# Designing a helical minibinder against a bacterial nucleotidyltransferase domain

The target, a bacterial polymerase beta nucleotidyltransferase domain-containing protein: MDFGLKEFDLSYIIKKVSEFNEIEKAVIFGSRAKGNYKAGSDIDIAIMGDKVNFDVMSKLHSLLEDRGPLPYLFDIIDYTHLNHDELKAHIDRVGKVIYEKTVSNEKE

The starting minibinder, 74 residues long: SEEELVKLLIEKYIEEMDKIIKLVEIEGVKDEKLKEKFKFLFSMFKRYVEKGYYGEIIKEILNELSKSYNKIMN

Predicted complex (target, then binder):
């Protein structure tokens, strides 16, 4: 699965997501998950974890959009604390997992 | 559809901003982190409006949220 992204670009996104211990899982949703994206489509990412908060989300957004080498705009959603049922249902329906923290790491 | 998703995202941003407006303007909460969060949410909402996806009603909401932004930031 490539979501219309170069291999380097997808690997870079996954690497940056993995740098946050608070993030247990990340999912691409929207047009890139559905396969109907356009060249200028945003990259929509849902992140999951009980410790995810605004600071985590905003730092990740800045790392990917402002400070990174990638030419994309990002929309990053804290799925765990999301209070919008229809958006949550969309993510559940179309989302594709790109990162999941390993079970051995959770054994701590 | 992509239009359906963008509508849901806009609704989410508006709802979160409205909660902050109530905390700051009605309940009098003074918190720099709430200002930072509102600024971020407003920039994301404004990005969708500037793309022209959702008509005159959304532009009216942008105008009202801009007034709240000025009150919260100043």
């Amino acid at each position: 699965m490539d979501f219309g992204l170069k291999e380097f670009d997808l690997s870079y996104i996954i690497k940056k997501v993995s740098e946050f211990n608070e993030i247990e899982k990340a999912v691409i949703f929207g047009s890139r998950a559905k396969g109907n994206y356009k060249a200028g489509s945003d990259i929509d990412i849902a992140i999951m974890g009980d410790k995810v908060n605004f600071d985590v989300m905003s730092k990740l957004h800045s790392l990917l959009e402002d400070r990174g080498p990638l030419p994309y705009l990002f929309d990053i959603i804290d799925y765990t604390h999301l209070n919008h049922d229809e958006l949550k249902a969309h993510i559940d329906r179309v989302g594709k997992v790109i990162y999941e923290k390993t079970v051995s790491n959770e054994k701590e | 559809s992509e239009e359906e998703l963008v509508k849901l995202l806009i609704e989410k941003y508006i709802e979160e901003m409205d909660k902050i407006i109530k905390l700051v303007e009605i309940e009098g909460v003074k918190d720099e982190k709430l200002k930072e969060k509102f600024k971020f949410l407003f920039s994301m909402f404004k990005r969708y409006v500037e793309k022209g996806y959702y008509g005159e009603i959304i532009k009216e909401i942008l105008n009202e949220l801009s007034k709240s932004y000025n009150k919260i930031m100043n």

The site centred on the target's strand residues Leu73, Phe74, Asp75 and Ile77. Binder helix 1 reached a patch that included Phe29, His84, Leu87 and His90, while helix 2 lay against Phe54, Met57, His61 and Glu65. All structures and binding effects described here were computed, not measured. Each mutant was built from, and compared with, the working design, meaning the best one up to that point.

## The two helices and the central strand

The first mutant changed binder leucine 9 to valine and tyrosine 13 to histidine, and was predicted to impair binding greatly. Leu9 had rested against the target's Asp75, Ile77 and Leu87, but the shorter valine reached only Leu87. His13 did not keep the tyrosine's hydrogen bond to Asp75. Both swaps loosened contact with the strand, so their shares of the loss were unclear.

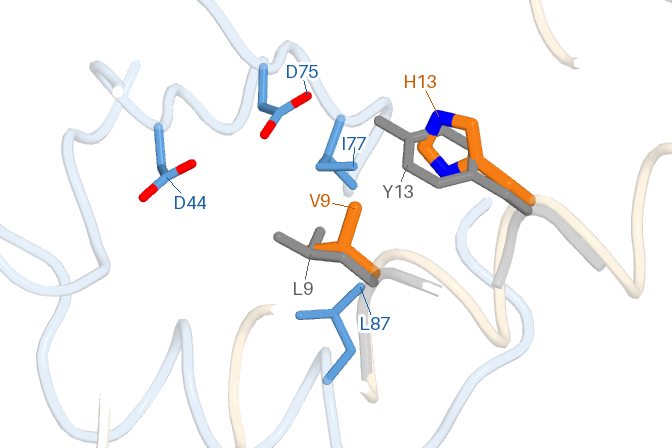
Leucine 9 to valine and tyrosine 13 to histidine near target Asp75, Ile77 and Leu87, with old side chains gray, new ones orange and target residues blue. The close-ups each come from a single predicted structure, whose polar contacts are dashed; the text follows the consensus of the predictions, so the two can differ.

Swapping glutamate 2 to tyrosine and leucine 8 to threonine gave a much poorer predicted binder, with no dependable placement on the target. Glu2 had only grazed the site, whereas Leu8 had nestled against the target's His84, Glu86 and Leu87. A small, polar threonine probably covered that surface poorly.

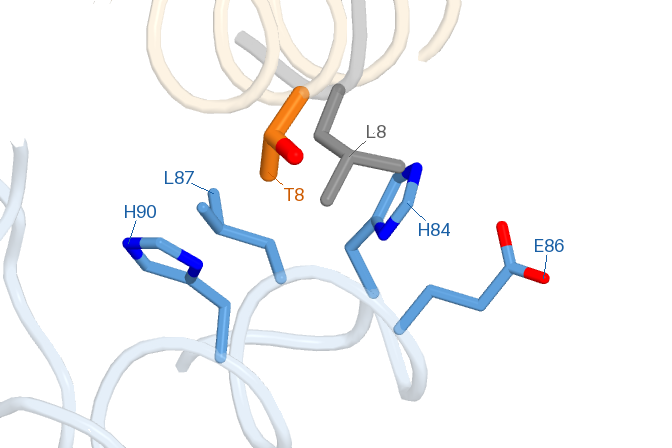
Leucine 8 to threonine, laid onto the earlier pose, with target His84, Glu86, Leu87 and His90.

With glutamate 2 to arginine and phenylalanine 40 to leucine, the mutant came out far behind in the prediction. It docked differently, with Arg2 forming salt bridges to the target's Asp42, Asp44 and Asp75. Leu40 met Ser58, Lys59 and Ser62 instead of the phenylalanine's partners, Phe54, Met57 and His61. New salt bridges evidently did not make up for the original fit.

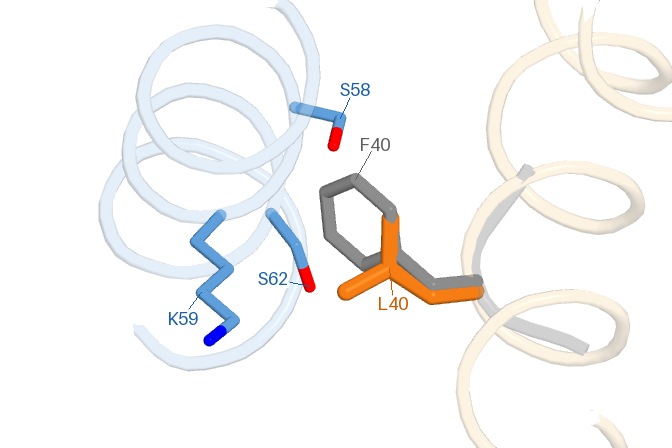
Phenylalanine 40 to leucine, with the old binder laid onto the new pose, beside target Ser58, Lys59 and Ser62.

Leucine 5 to tyrosine, paired with phenylalanine 40 to aspartate, was expected to make a far weaker binder. No reliable complex emerged. Leu5 had touched the target's Phe29 and His90, where tyrosine may have been too bulky, and aspartate put a charge where a ring had covered a largely nonpolar patch.

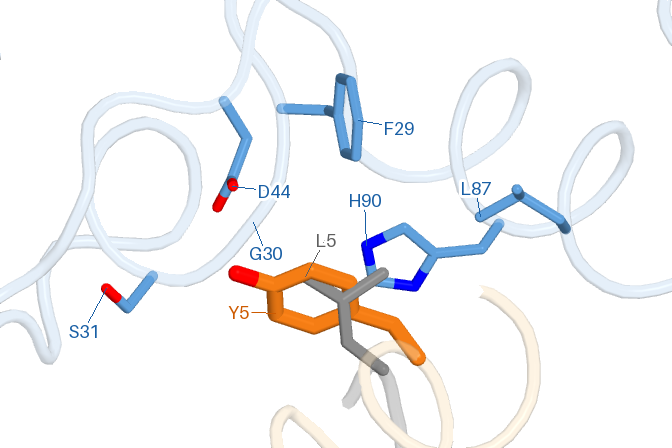
Leucine 5 to tyrosine, laid onto the earlier pose, near target Phe29, Leu87 and His90.

Changing glutamate 2 to aspartate and arginine 47 to leucine was predicted to impair binding severely. Position 2 remained marginal. Arg47 had made a salt bridge to the target's Glu65, touched Leu73 and donated a hydrogen bond to the backbone of Phe74. Leucine kept only the Leu73 contact, making those lost polar interactions the likelier cause.

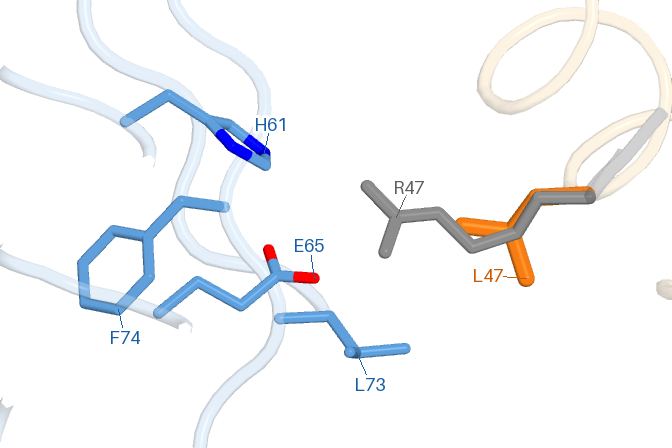
Arginine 47 to leucine, with target His61, Glu65, Leu73 and Phe74.

The mutant carrying tyrosine 13 to threonine and tyrosine 54 to phenylalanine came out ahead in the prediction. Thr13 gave up the hydrogen bond to the target's Asp75, and binder position 54, in a loop, made no lasting target contact with either ring. Binder Lys12 gained contact with His84, while Leu9 lost contact with Asp75. These shifts did not explain the gain. Both swaps entered the working design.

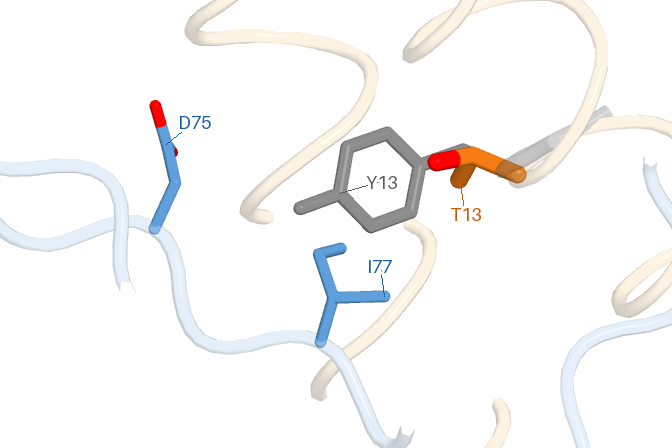
Tyrosine 13 to threonine, beside target Asp75 and Ile77.

## The hydrophobic contacts of both helices

Four swaps came together next: leucine 8 to arginine, lysine 37 to histidine, phenylalanine 40 to tyrosine and tyrosine 48 to phenylalanine. The result was a much poorer predicted binder, and its docking was uncertain. Lys37 and Phe40 had both leaned on the target's Phe54. Arginine brought charge to a leucine's position, and Phe48 lacked the hydroxyl that had bonded to Asp75. No single cause could be separated out.

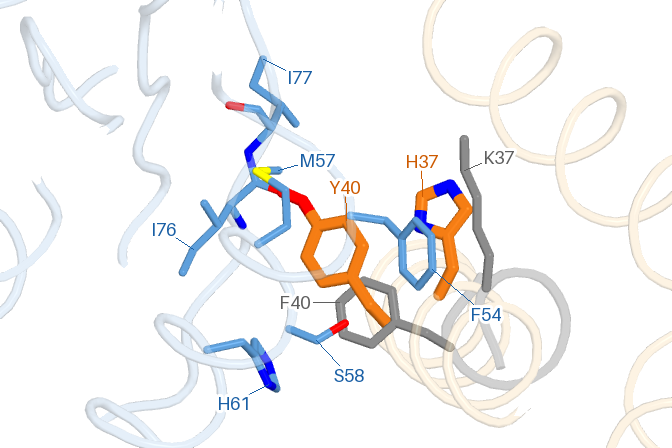
Phenylalanine 40 to tyrosine and lysine 37 to histidine, near target Phe54, Met57 and His61.

Leucine 8 to lysine with methionine 44 to leucine fell far behind in the prediction, leaving no trustworthy pose. Lysine might seem suited to the target's Glu86, but Leu8 had also covered the nonpolar Leu87. Branched leucine may also have fitted against Asp75 less easily than the binder's flexible Met44.

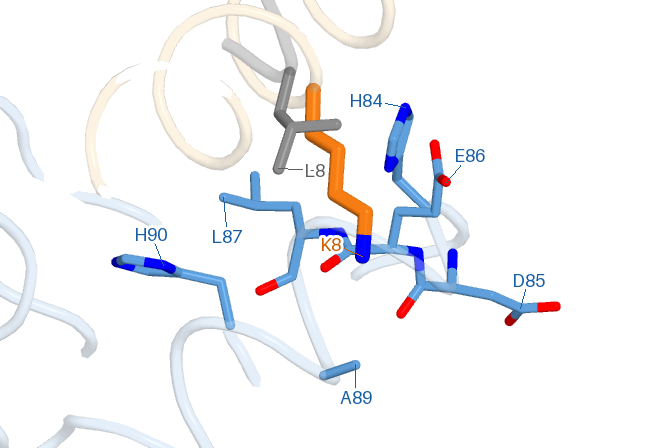
Leucine 8 to lysine, laid onto the earlier pose, near target His84, Glu86 and Leu87.

## Helix 2 at Glu65, helix 1 at His84

Replacing glutamate 11 with glycine and arginine 47 with tyrosine was predicted to impair binding sharply. The complex could not be modelled with confidence. Glu11 had hydrogen-bonded to the target's His84, though it sat near the like-charged Glu86. Glycine could make no side-chain bond and tends to destabilize helices, while tyrosine had no positive charge for Glu65.

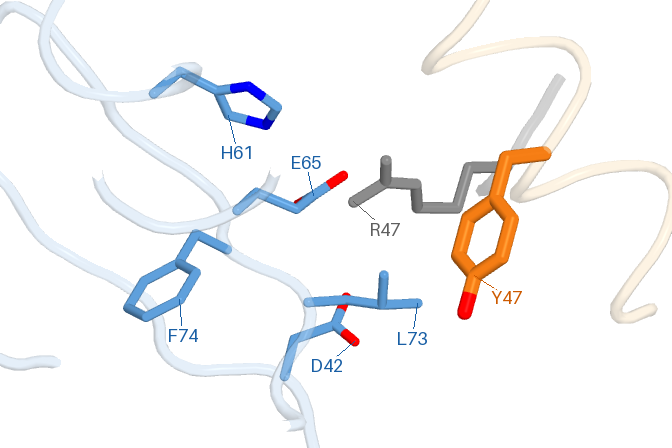
Arginine 47 to tyrosine, laid onto the earlier pose, with target Glu65, Leu73 and Phe74.

A far weaker binder was also expected from glutamate 36 to phenylalanine with arginine 47 to leucine. Glu36 had only brushed the target's Phe54, and without a credible pose there was no sign of a new ring contact. Leucine again could not supply arginine's polar bonds.

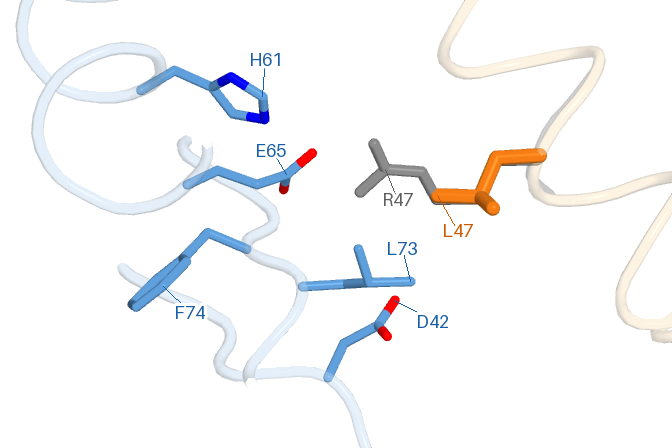
Arginine 47 to leucine, laid onto the earlier pose, with target Glu65, Leu73 and Phe74.

Glutamate 11 to alanine plus arginine 47 to glutamine produced a much poorer predicted binder, again without settled docking. Alanine suits a helix but could not hydrogen-bond to the target's His84. Glutamine can donate hydrogen bonds, yet it is shorter than arginine and cannot form a salt bridge with Glu65.

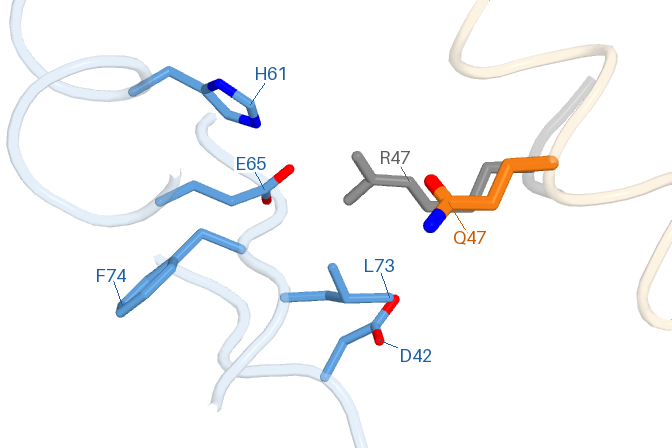
Arginine 47 to glutamine, laid onto the earlier pose, with target Glu65, Leu73 and Phe74.

The next mutant combined leucine 8 to lysine, glutamate 15 to valine, lysine 33 to serine and arginine 47 to lysine, and came out far behind in the prediction. Its position on the target was unresolved. Glu15 had been peripheral, but Ser33 removed the charge that had paired with the target's Asp55. Lys47 kept a positive charge without arginine's broad hydrogen-bonding head. With Leu8 also gone, this was no clean test of lysine at position 47.

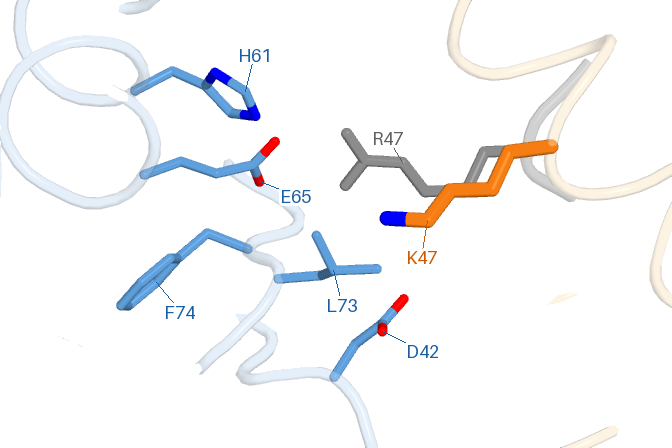
Arginine 47 to lysine, laid onto the earlier pose, with target Glu65, Leu73 and Phe74.

## The face of helix 1 and its helix 2 neighbours

Leucine 5 to methionine, leucine 8 to isoleucine, leucine 9 to alanine and phenylalanine 40 to tyrosine were together predicted to impair binding greatly. No convincing pose remained. The helix 1 swaps stayed nonpolar but reshaped the surface facing the target's Phe29, Ile77 and Leu87, and Tyr40 added a hydroxyl to the ring beside Met57. Shape probably mattered as well as hydrophobicity.

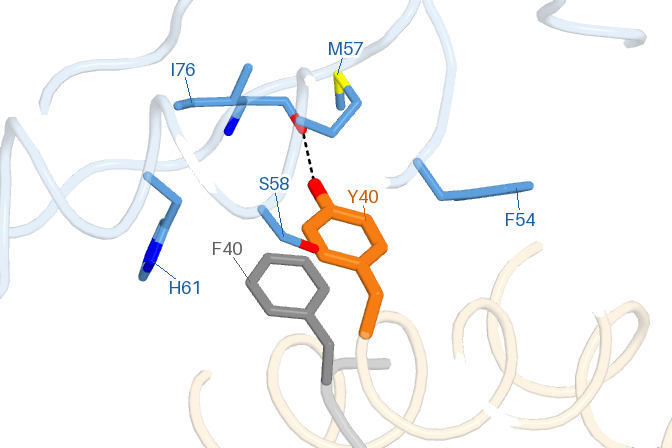
Phenylalanine 40 to tyrosine, with target Phe54, Met57 and His61.

A mutant with leucine 5 to alanine, lysine 12 to arginine, glutamate 15 to isoleucine and lysine 51 to methionine was expected to be a far weaker binder. It too lacked a reliable placement. Lys12 had lain along the target's Leu82, His84 and Leu87, which may have suited arginine's larger charged head poorly. Met51 could not keep the salt bridge to Asp42.

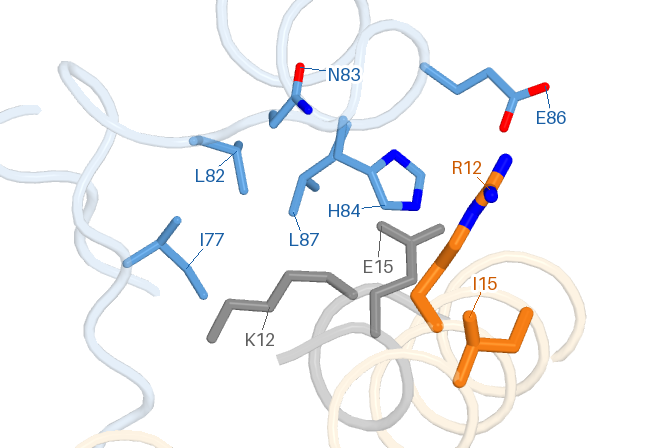
Lysine 12 to arginine and glutamate 15 to isoleucine, near target Leu82, Asn83, His84 and Leu87.

Leucine 5 to alanine with lysine 12 to tyrosine gave a poorer predicted binder, though by less than the earlier losses. Tyr12 kept the lysine's partners and added the target's Ile77, while Ala5 kept His90 but lost Phe29. Binder Glu4 gained salt bridges to Lys34 and Arg93, Leu8 traded His84 for His90, and Phe40 lost Met57. The lost packing may have outweighed the additions.

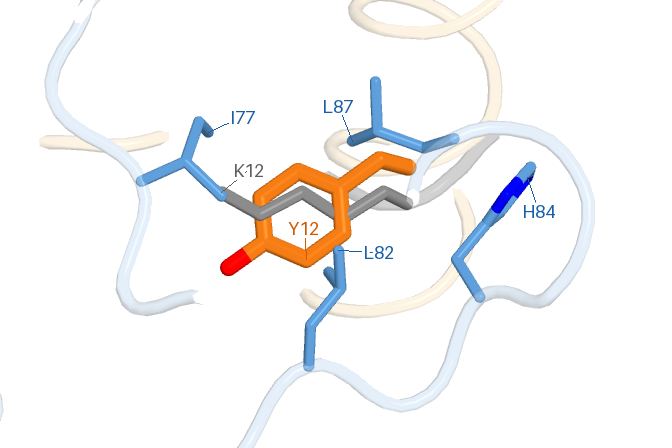
Lysine 12 to tyrosine, with target Ile77, Leu82, His84 and Leu87.

## Around Asp75 and the neighbouring patches

Methionine 44 to lysine, tyrosine 48 to histidine, glutamate 56 to valine and isoleucine 57 to leucine put the design far behind in the prediction. Docking became uncertain. Met44 and Tyr48 had both pressed against the target's Asp75, and the shorter histidine may not have reached it to form the tyrosine's hydrogen bond. Binder positions 56 and 57, in helix 3, had made no stable target contact, though they could have affected the fold.

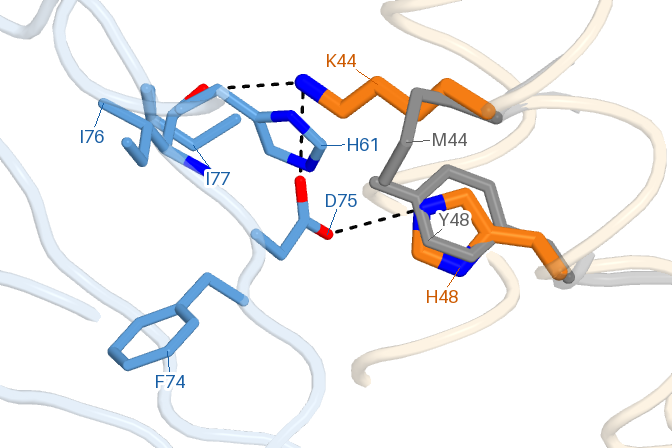
Methionine 44 to lysine and tyrosine 48 to histidine, near target Phe74, Asp75 and Ile77.

Swapping leucine 5 to asparagine and glutamate 36 to aspartate was predicted to impair binding heavily, and no dependable complex was found. Asparagine put a polar amide where leucine had met the target's Phe29 and His90. Glu36 had contributed little contact, but both new residues favor helices less than those they replaced.

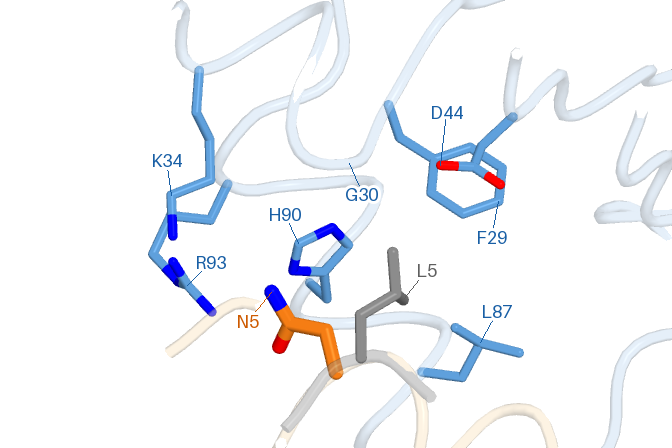
Leucine 5 to asparagine, laid onto the earlier pose, near target Phe29, Leu87 and His90.

Leucine 5 to alanine, glutamate 11 to serine, lysine 12 to tyrosine and threonine 13 to tyrosine were together predicted to improve binding. Ala5 only skimmed the target, and Tyr12 covered its Ile77, Leu82, His84 and Leu87. Ser11 kept the hydrogen bond to His84 without a negative charge beside Glu86, and Tyr13 restored the bond to Asp75. Binder Glu2 engaged Ser31 and Ser41, and Glu4 paired with Lys34, although Leu8 lost His84.

Ala5 and Tyr12 had fallen behind as a pair, so adding Ser11 and Tyr13 reversed the outcome, though neither could be credited alone. All four swaps were kept.

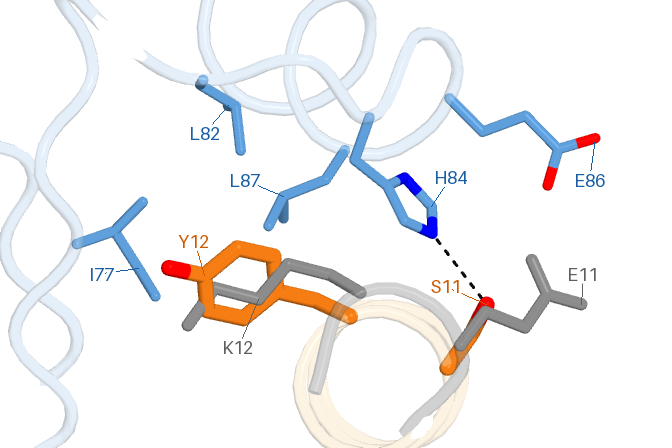
Lysine 12 to tyrosine and glutamate 11 to serine, with target Ile77, Leu82, His84, Glu86 and Leu87.

## The interface as a whole

That mutant was the best overall, a better predicted binder than the start, with a confidently modelled interface. It differed from the start by Ala5, Ser11, Tyr12 and the binder's loop residue Phe54.

Its sequence: SEEEAVKLLISYYIEEMDKIIKLVEIEGVKDEKLKEKFKFLFSMFKRYVEKGYFGEIIKEILNELSKSYNKIMN

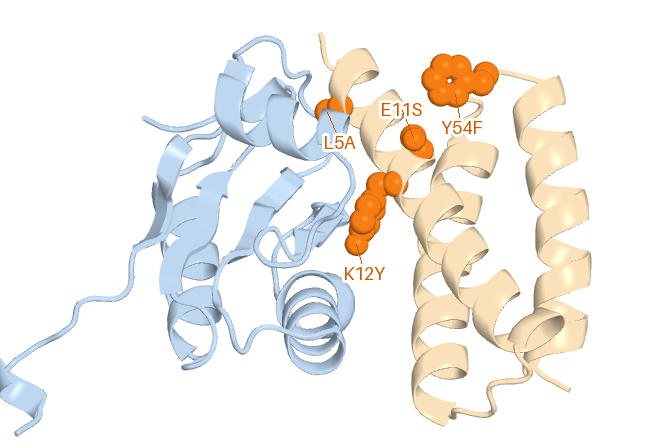
The final complex, with the target pale blue, the binder pale orange and side chains that differ from the start as orange spheres.

On helix 1, the predictions favored leucines at positions 8 and 9, covering the target's Leu87 and Ile77 respectively. They also favored a neutral hydrogen-bonding side chain at 11 for His84 and tyrosines at 12 and 13, as a combination that included alanine at 5. The Tyr13 bond to Asp75 was not indispensable, since one improved mutant lacked it.

On helix 2, they favored keeping Phe40 against the target's Phe54, Met57 and His61, with Met44 and hydroxyl-bearing Tyr48 at Asp75. Positive charges at 33, 47 and 51 matched the target's Asp55, Glu65 and Asp42, and every mutant that replaced Arg47 fell far behind.

Because swaps always came in groups, these preferences remained inferences. The predictions argued against charged or polar residues at 8 and 40, shorter side chains at 9, and removing the positive charges that faced the target's acidic residues.